# Interface mutations in a nanobody against Bifidobacterium ribosomal protein S3

The target is 30S ribosomal protein S3 from Bifidobacterium, and the sequence used may represent a single domain. The site is largely helical, combining residues near the N-terminus with a stretch toward the C-terminus.

Target sequence: MSVEYWTAAQVSEYLGGRPSPAALAVMRTRGKGPRFVKLGAKIPGCRNDTRPVRYPVKEVVRWAMENGLQSQTIAA

The binder is a 113-residue nanobody (VHH) with the starting sequence: QVQLVESGGGLVQPGRSLRLSCAASGYTGPILGMAWYRQAPGKQRELVASIVLGGLTMYADSVKGRFTISRDNGKNTVYLQMNSLKPEDTAVYYCNVNINRYWGQGTQVTVSS

Modelled complex:
Amino acid sequence: MSVEYWTAAQVSEYLGGRPSPAALAVMRTRGKGPRFVKLGAKIPGCRNDTRPVRYPVKEVVRWAMENGLQSQTIAA
Amino acid sequence: QVQLVESGGGLVQPGRSLRLSCAASGYTGPILGMAWYRQAPGKQRELVASIVLGGLTMYADSVKGRFTISRDNGKNTVYLQMNSLKPEDTAVYYCNVNINRYWGQGTQVTVSS
């Protein structure tokens, strides 16, 4: 079964530009934001995990709904 | 320059149906997410339904089973089929692209006997 994934840039675009891709990276290190995966197998013994980050689309949509983005702005 | 044009609103009796359309132009590449929101007088704008490029949909509990969101992947157009309309569905309906970023002008839907 294929799972659709977005990059951090696509996630940021979908969410309206905020969080930015850089903000998403900070959130990942703090255990916040949409759930993500790293592509490929982790290389044992490597000090840095350089695998590309990807976000399952379903997790991004779930996160957006849980964080109140759907009613963020009242018409002026 | 991104532009969103809604159509299909109107005045209908309870139990009837309407179909809203929203066409997006000026956007380069595929649109990742499109949605319908609504705002009744004196209330906050609320999500009604959303759809993403891969086809995943989400609905507010108040419209599940009655409303269906769909998109034409080739035209950056999203539709909202609204069946079994209730007076509580009365609102201005807004098309949205990229959560809170691009909005249409809104189309009025009024459900009244």
């Amino acid at each position: 079964m294929s799972v659709e994934y977005w990059t951090a840039a696509q996630v940021s675009e979908y969410l309206g530009g905020r969080p930015s891709p850089a903000a998403l990276a900070v959130m990942r290190t703090r255990g916040k934001g949409p759930r993500f995966v790293k592509l490929g197998a982790k290389i044992p013994g490597c000090r840095n995990d350089t695998r590309p980050v990807r976000y399952p689309v379903k997790e991004v949509v779930r996160w957006a709904m849980e964080n109140g983005l759907q009613s963020q702005t009242i018409a002026a | 320059q991104v532009q969103l044009v809604e159509s299909g609103g109107g005045l209908v009796q309870p139990g009837r149906s309407l179909r809203l359309s929203c066409a997006a132009s000026g956007y380069t590449g595929p649109i990742l997410g499109m949605a319908w929101y609504r705002q009744a007088p004196g209330k906050q704008r609320e999500l009604v339904a959303s759809i993403v490029l891969g086809g995943l949909t989400m609905y507010a509990d108040s419209v599940k089973g009655r409303f269906t969101i769909s998109r034409d992947n080739g035209k950056n157009t999203v539709y909202l089929q609204m069946n079994s309309l209730k007076p509580e569905d009365t609102a201005v309906y807004y098309c949205n692209v990229n959560i809170n970023r691009y909005w249409g002008q809104g189309t009025q839907v009024t459900v009244s006997s």

All structures and binding effects described here are computed, and none is measured. Residues are numbered sequentially along each chain, without an antibody numbering scheme. Each round applies mutations to the running best binder.

## Round 1: p.Gly33Arg and p.Arg101Lys

Swapping in p.Gly33Arg and p.Arg101Lys is predicted to give a far stronger binder. In CDR1, Gly33 only grazes target Tyr14, whereas arginine rests against it and hydrogen-bonds to target Gln70. In CDR3, Lys101 keeps the contact with target Gly16.

Binder Tyr37 gains a hydrogen bond to the target Gln70 backbone, while binder Leu47, Val52 and Asn100 lose interactions with target Met65, Val57 and Gln72, respectively. The reach of Arg33 may explain the gain, although neither mutation is isolated. Both are carried forward.

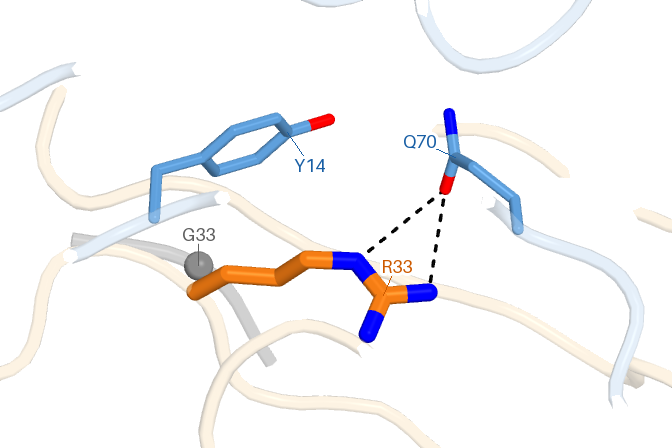
p.Gly33Arg is shown with the old side chain in gray, the new one in orange, and target Tyr14 and Gln70 in blue. Throughout, dashed lines are the polar contacts of just the one model drawn; a bond that most other predictions lack is treated as absent in the text.

## Round 2: p.Asn98Pro

Variant p.Asn98Pro has a predicted affinity far below that of the running best. CDR3 Asn98 contacts target Tyr14 and hydrogen-bonds to the target Glu13 backbone, but the proline variant cannot be placed reliably. Proline restricts the backbone and may distort the loop. Asn98 stays.

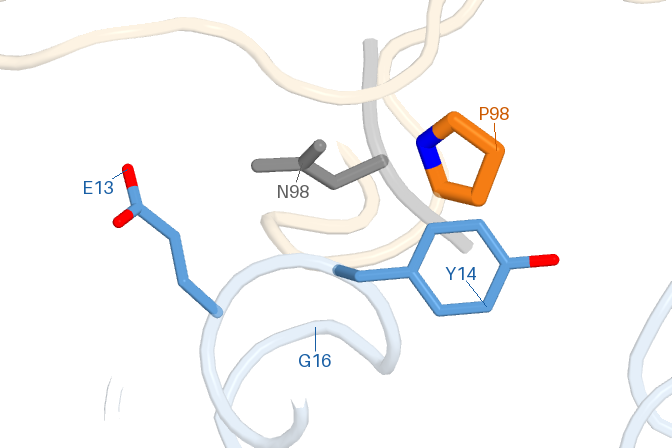
p.Asn98Pro is overlaid on the earlier pose, with target Glu13, Tyr14 and Gly16.

## Round 3: p.Asn98Val and p.Ile99Gln

For modelled binding, p.Asn98Val with p.Ile99Gln is very harmful. CDR3 Ile99 forms a backbone-to-backbone hydrogen bond with target Tyr14 and nestles among target Tyr14, Leu15, Leu69 and Gln70. The variant yields no dependable complex and is dropped. Polar glutamine may suit this largely nonpolar patch poorly, although the valine could also contribute.

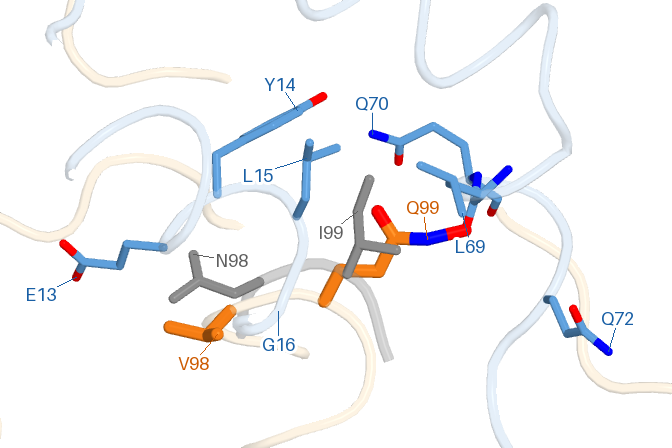
p.Asn98Val and p.Ile99Gln are shown with target Glu13, Tyr14, Leu15, Gly16, Leu69, Gln70 and Gln72.

## Round 4: p.Arg33Tyr and p.Leu56Tyr

According to the model, p.Arg33Tyr with p.Leu56Tyr likely diminishes binding. Binder Tyr33 still meets target Tyr14 but lacks the hydrogen bond to target Gln70. In CDR2, Tyr56 contacts target Lys58 and Val61, as leucine does.

New hydrogen bonds join the binder Gly54 backbone to target Glu4 and binder Asn100 to the target Leu69 backbone, while binder Val52 loses target Tyr14. The lost interactions may outweigh these gains, but the two mutations cannot be separated. Neither is kept.

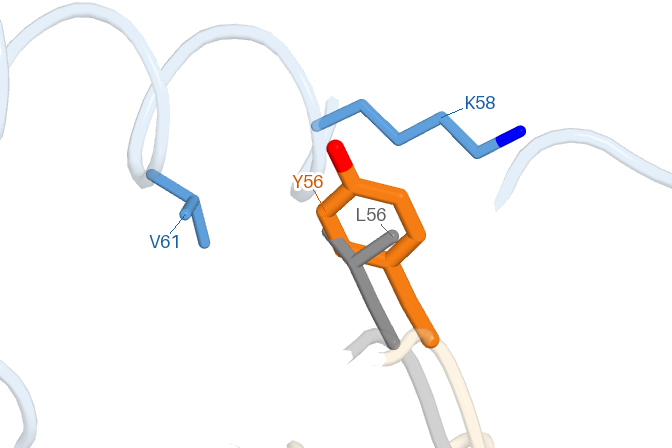
p.Leu56Tyr is shown with target Lys58 and Val61.

## Round 5: p.Tyr27Pro and p.Leu32Ile

The prediction for p.Tyr27Pro with p.Leu32Ile is much poorer binding. In CDR1, Tyr27 hydrogen-bonds to target Glu13, and Leu32 lies against target Trp6, Gln10, Glu13 and Tyr14. The variant's placement is uncertain, and the missing hydroxyl, a stiffer loop or altered branching could each be responsible. The pair is discarded.

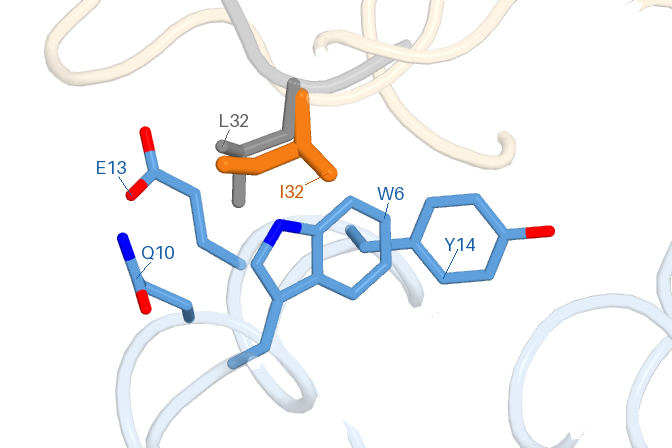
p.Leu32Ile is overlaid on the earlier pose, with target Trp6, Gln10, Glu13 and Tyr14.

## Round 6: p.Arg33Ile

Swapping in p.Arg33Ile is expected to leave a far weaker binder, and no reliable binding mode emerges. Isoleucine cannot reproduce arginine's hydrogen bond to target Gln70, which suggests that nonpolar bulk beside target Tyr14 is insufficient at this position. Arg33 stays.

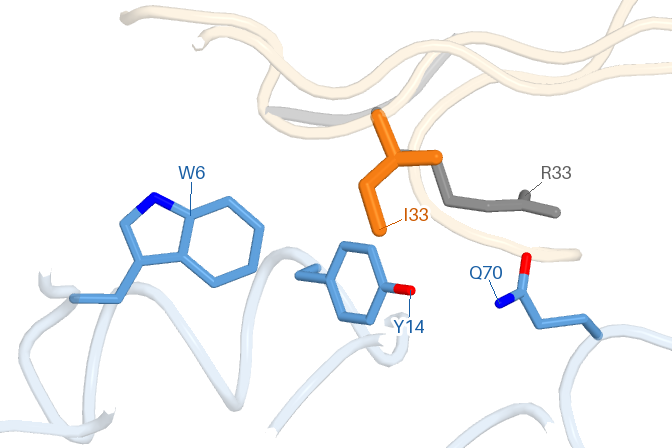
p.Arg33Ile is overlaid on the earlier pose, with target Trp6, Tyr14 and Gln70.

## Round 7: p.Tyr27Lys and p.Arg33Thr

With p.Tyr27Lys and p.Arg33Thr, computed affinity falls sharply relative to the running best. The mutations replace the CDR1 hydrogen-bond partners of target Glu13 and Gln70, and the resulting complex is poorly defined. Threonine is probably too short to stand in for arginine, although the lysine may share responsibility. Neither is retained.

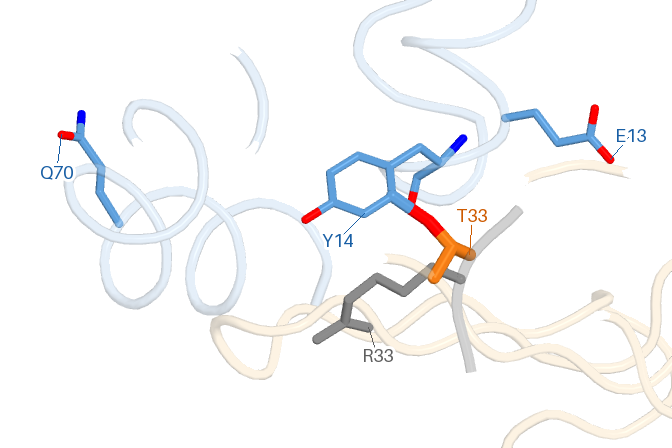
p.Arg33Thr is shown with target Glu13, Tyr14 and Gln70.

## Round 8: p.Lys101Leu

For predicted binding, p.Lys101Leu is strongly detrimental. Binder Lys101 contacts target Gly16, whereas the variant has no trustworthy orientation on the target. That modest contact does not explain so large an effect, though the lost positive charge may matter. Lys101 stays.

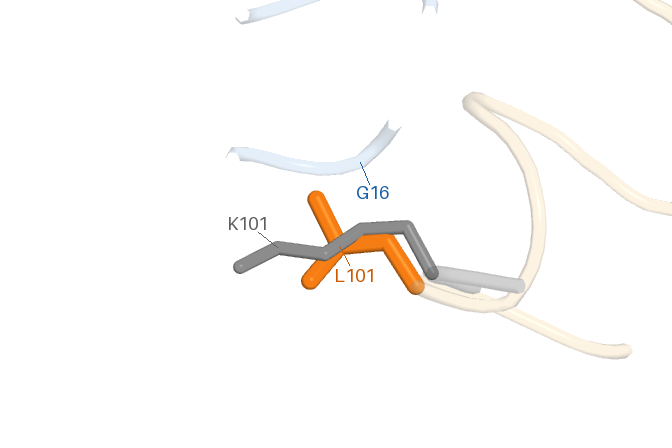
p.Lys101Leu is overlaid on the earlier pose, with target Gly16.

## Round 9: p.Tyr27Phe and p.Asn98Arg

The model indicates that p.Tyr27Phe with p.Asn98Arg likely weakens binding greatly. Lacking a hydroxyl, binder Phe27 loses the hydrogen bond to target Glu13 and makes no persistent contact. Binder Arg98 forms a salt bridge with that glutamate in place of asparagine's bond to its backbone, but binder positions 98 and 32 both lose target Tyr14. The salt bridge apparently cannot offset these losses, and the pair is dropped.

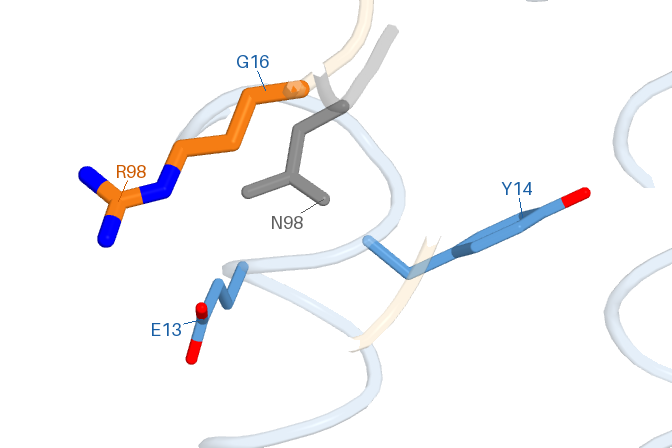
p.Asn98Arg is shown with target Glu13, Tyr14 and Gly16.

## Round 10: p.Ile99Leu

The p.Ile99Leu variant is predicted to bind much worse. Binder Ile99 fits against target Tyr14, Leu15, Leu69 and Gln70, yet its isomer gives no credible complex. Because size and hydrophobicity hardly change, branching at the beta carbon probably matters. Ile99 stays.

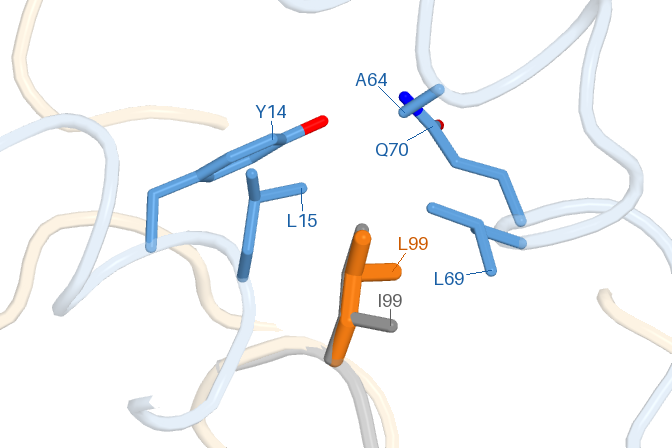
p.Ile99Leu is shown with target Tyr14, Leu15, Ala64, Leu69 and Gln70.

## Round 11: p.Leu32Arg and p.Ile99Gly

Introducing p.Leu32Arg and p.Ile99Gly is expected to produce a far weaker binder. Two nonpolar contacts with target Tyr14 are exchanged for a charged side chain and none at all, and the binding geometry becomes uncertain. Either change could disrupt the hydrophobic center of the interface. Neither is kept.

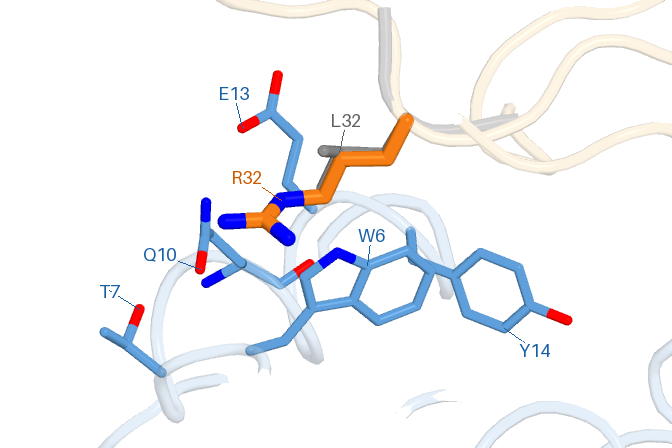
p.Leu32Arg is overlaid on the earlier pose, with target Trp6, Thr7, Gln10, Glu13 and Tyr14.

## Round 12: p.Leu56Glu

Variant p.Leu56Glu shows much lower computed affinity than the running best. Binder Leu56 leans on target Lys58 and Val61. Glutamate could in principle pair with the lysine, but no well-defined complex results, suggesting that this spot prefers nonpolar contact. Leu56 stays.

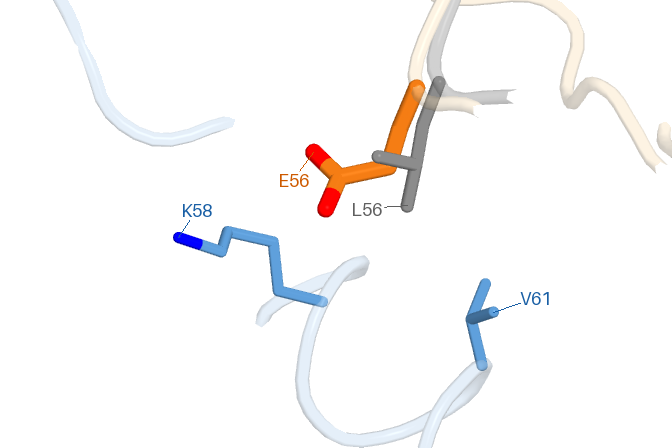
p.Leu56Glu is shown with target Lys58 and Val61.

## Round 13: p.Ile99Trp

For modelled binding, p.Ile99Trp is highly unfavorable. The variant cannot be positioned with confidence, plausibly because the indole ring exceeds the space that isoleucine fills between target Tyr14, Leu15 and Leu69. The mutation is discarded.

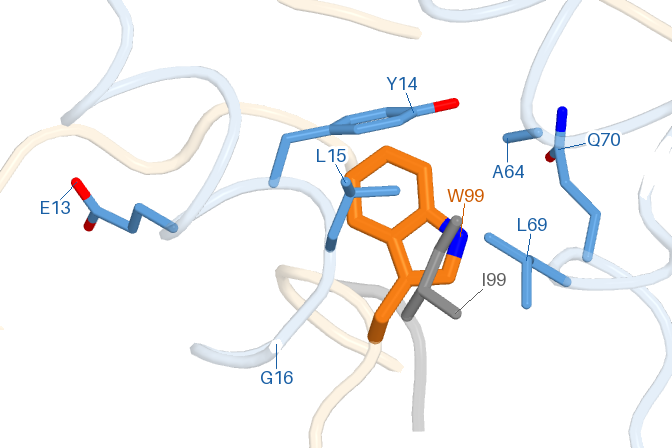
p.Ile99Trp is overlaid on the earlier pose, with target residues including Tyr14, Leu15, Leu69 and Gln70.

## Round 14: p.Asn98Leu

According to the model, p.Asn98Leu likely enhances binding. Leucine gives up the hydrogen bond to the target Glu13 backbone and lies against both target Glu13 and Tyr14, while binder Val52 loses its contact with that tyrosine. The added nonpolar surface appears to outweigh these losses. The mutation joins the running best.

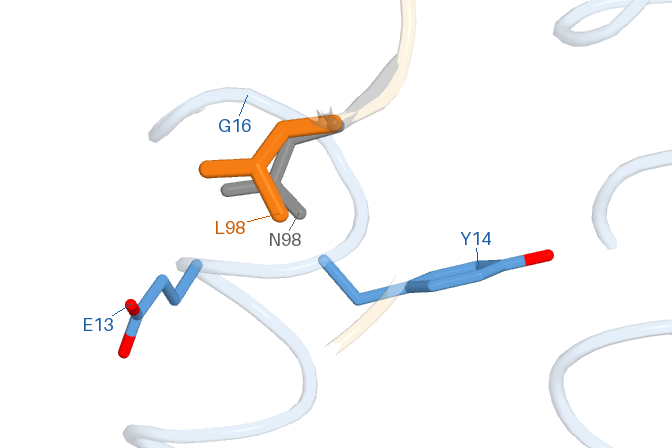
p.Asn98Leu is shown with target Glu13, Tyr14 and Gly16.

## Round 15: p.Leu98Lys

The prediction for p.Leu98Lys is far weaker binding. Lysine still touches target Glu13 but trades target Tyr14 for Gly16. Binder Ile99 loses its backbone hydrogen bond to target Tyr14, and binder Lys101 loses target Gly16, suggesting that the charged side chain pulls CDR3 out of position. Leu98 stays.

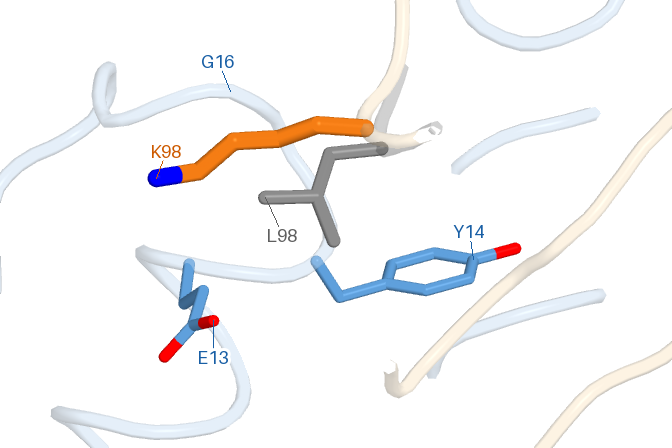
p.Leu98Lys is shown with target Glu13, Tyr14 and Gly16.

## Round 16: p.Pro30Val

Swapping in p.Pro30Val is predicted to leave a binder of about equal strength. Both residues at this CDR1 position merely brush target Glu13, consistent with a peripheral role. Binder Val52 regains target Tyr14 without evident benefit. Pro30 stays.

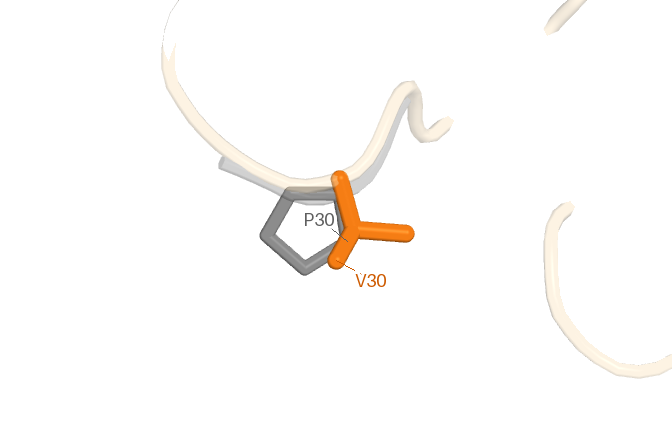
p.Pro30Val is shown with no target residue near enough to draw.

## Final design: p.Gly33Arg, p.Asn98Leu and p.Arg101Lys

The overall best design comes from round 14. It is predicted to bind far better than the starting nanobody, with moderate confidence in the modelled interface.

Final sequence: QVQLVESGGGLVQPGRSLRLSCAASGYTGPILRMAWYRQAPGKQRELVASIVLGGLTMYADSVKGRFTISRDNGKNTVYLQMNSLKPEDTAVYYCNVLINKYWGQGTQVTVSS

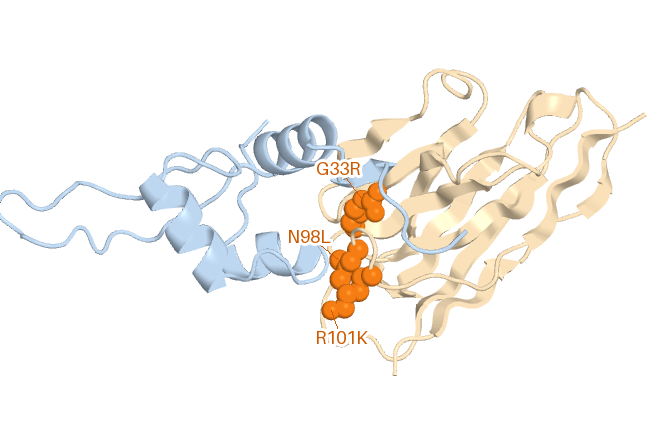
The final complex is shown with the target in pale blue, the binder in pale orange, and side chains that differ from the start as orange spheres.

## What the target wants from a binder

The predictions favor close aliphatic packing around target Tyr14, supplied by binder Leu32, Leu98 and Ile99. Position 99 appears especially sensitive to shape and also provides a backbone hydrogen bond. Around this center, they favor binder Arg33 reaching target Gln70, Lys101 beside target Gly16, and Leu56 against target Lys58 and Val61. Binder Tyr27 offers a hydrogen bond to target Glu13, although, like Leu32, it is tested only in paired mutations. Binder Tyr37, Val52, Met58 and Trp103 add contacts whose importance is untested.

The predictions disfavor proline or lysine at binder position 98, leucine or tryptophan at 99, isoleucine at 33, glutamate at 56 and leucine at 101. In these models, placing an opposite charge near target Glu13 or Lys58 is a poor exchange for a well-fitting nonpolar side chain.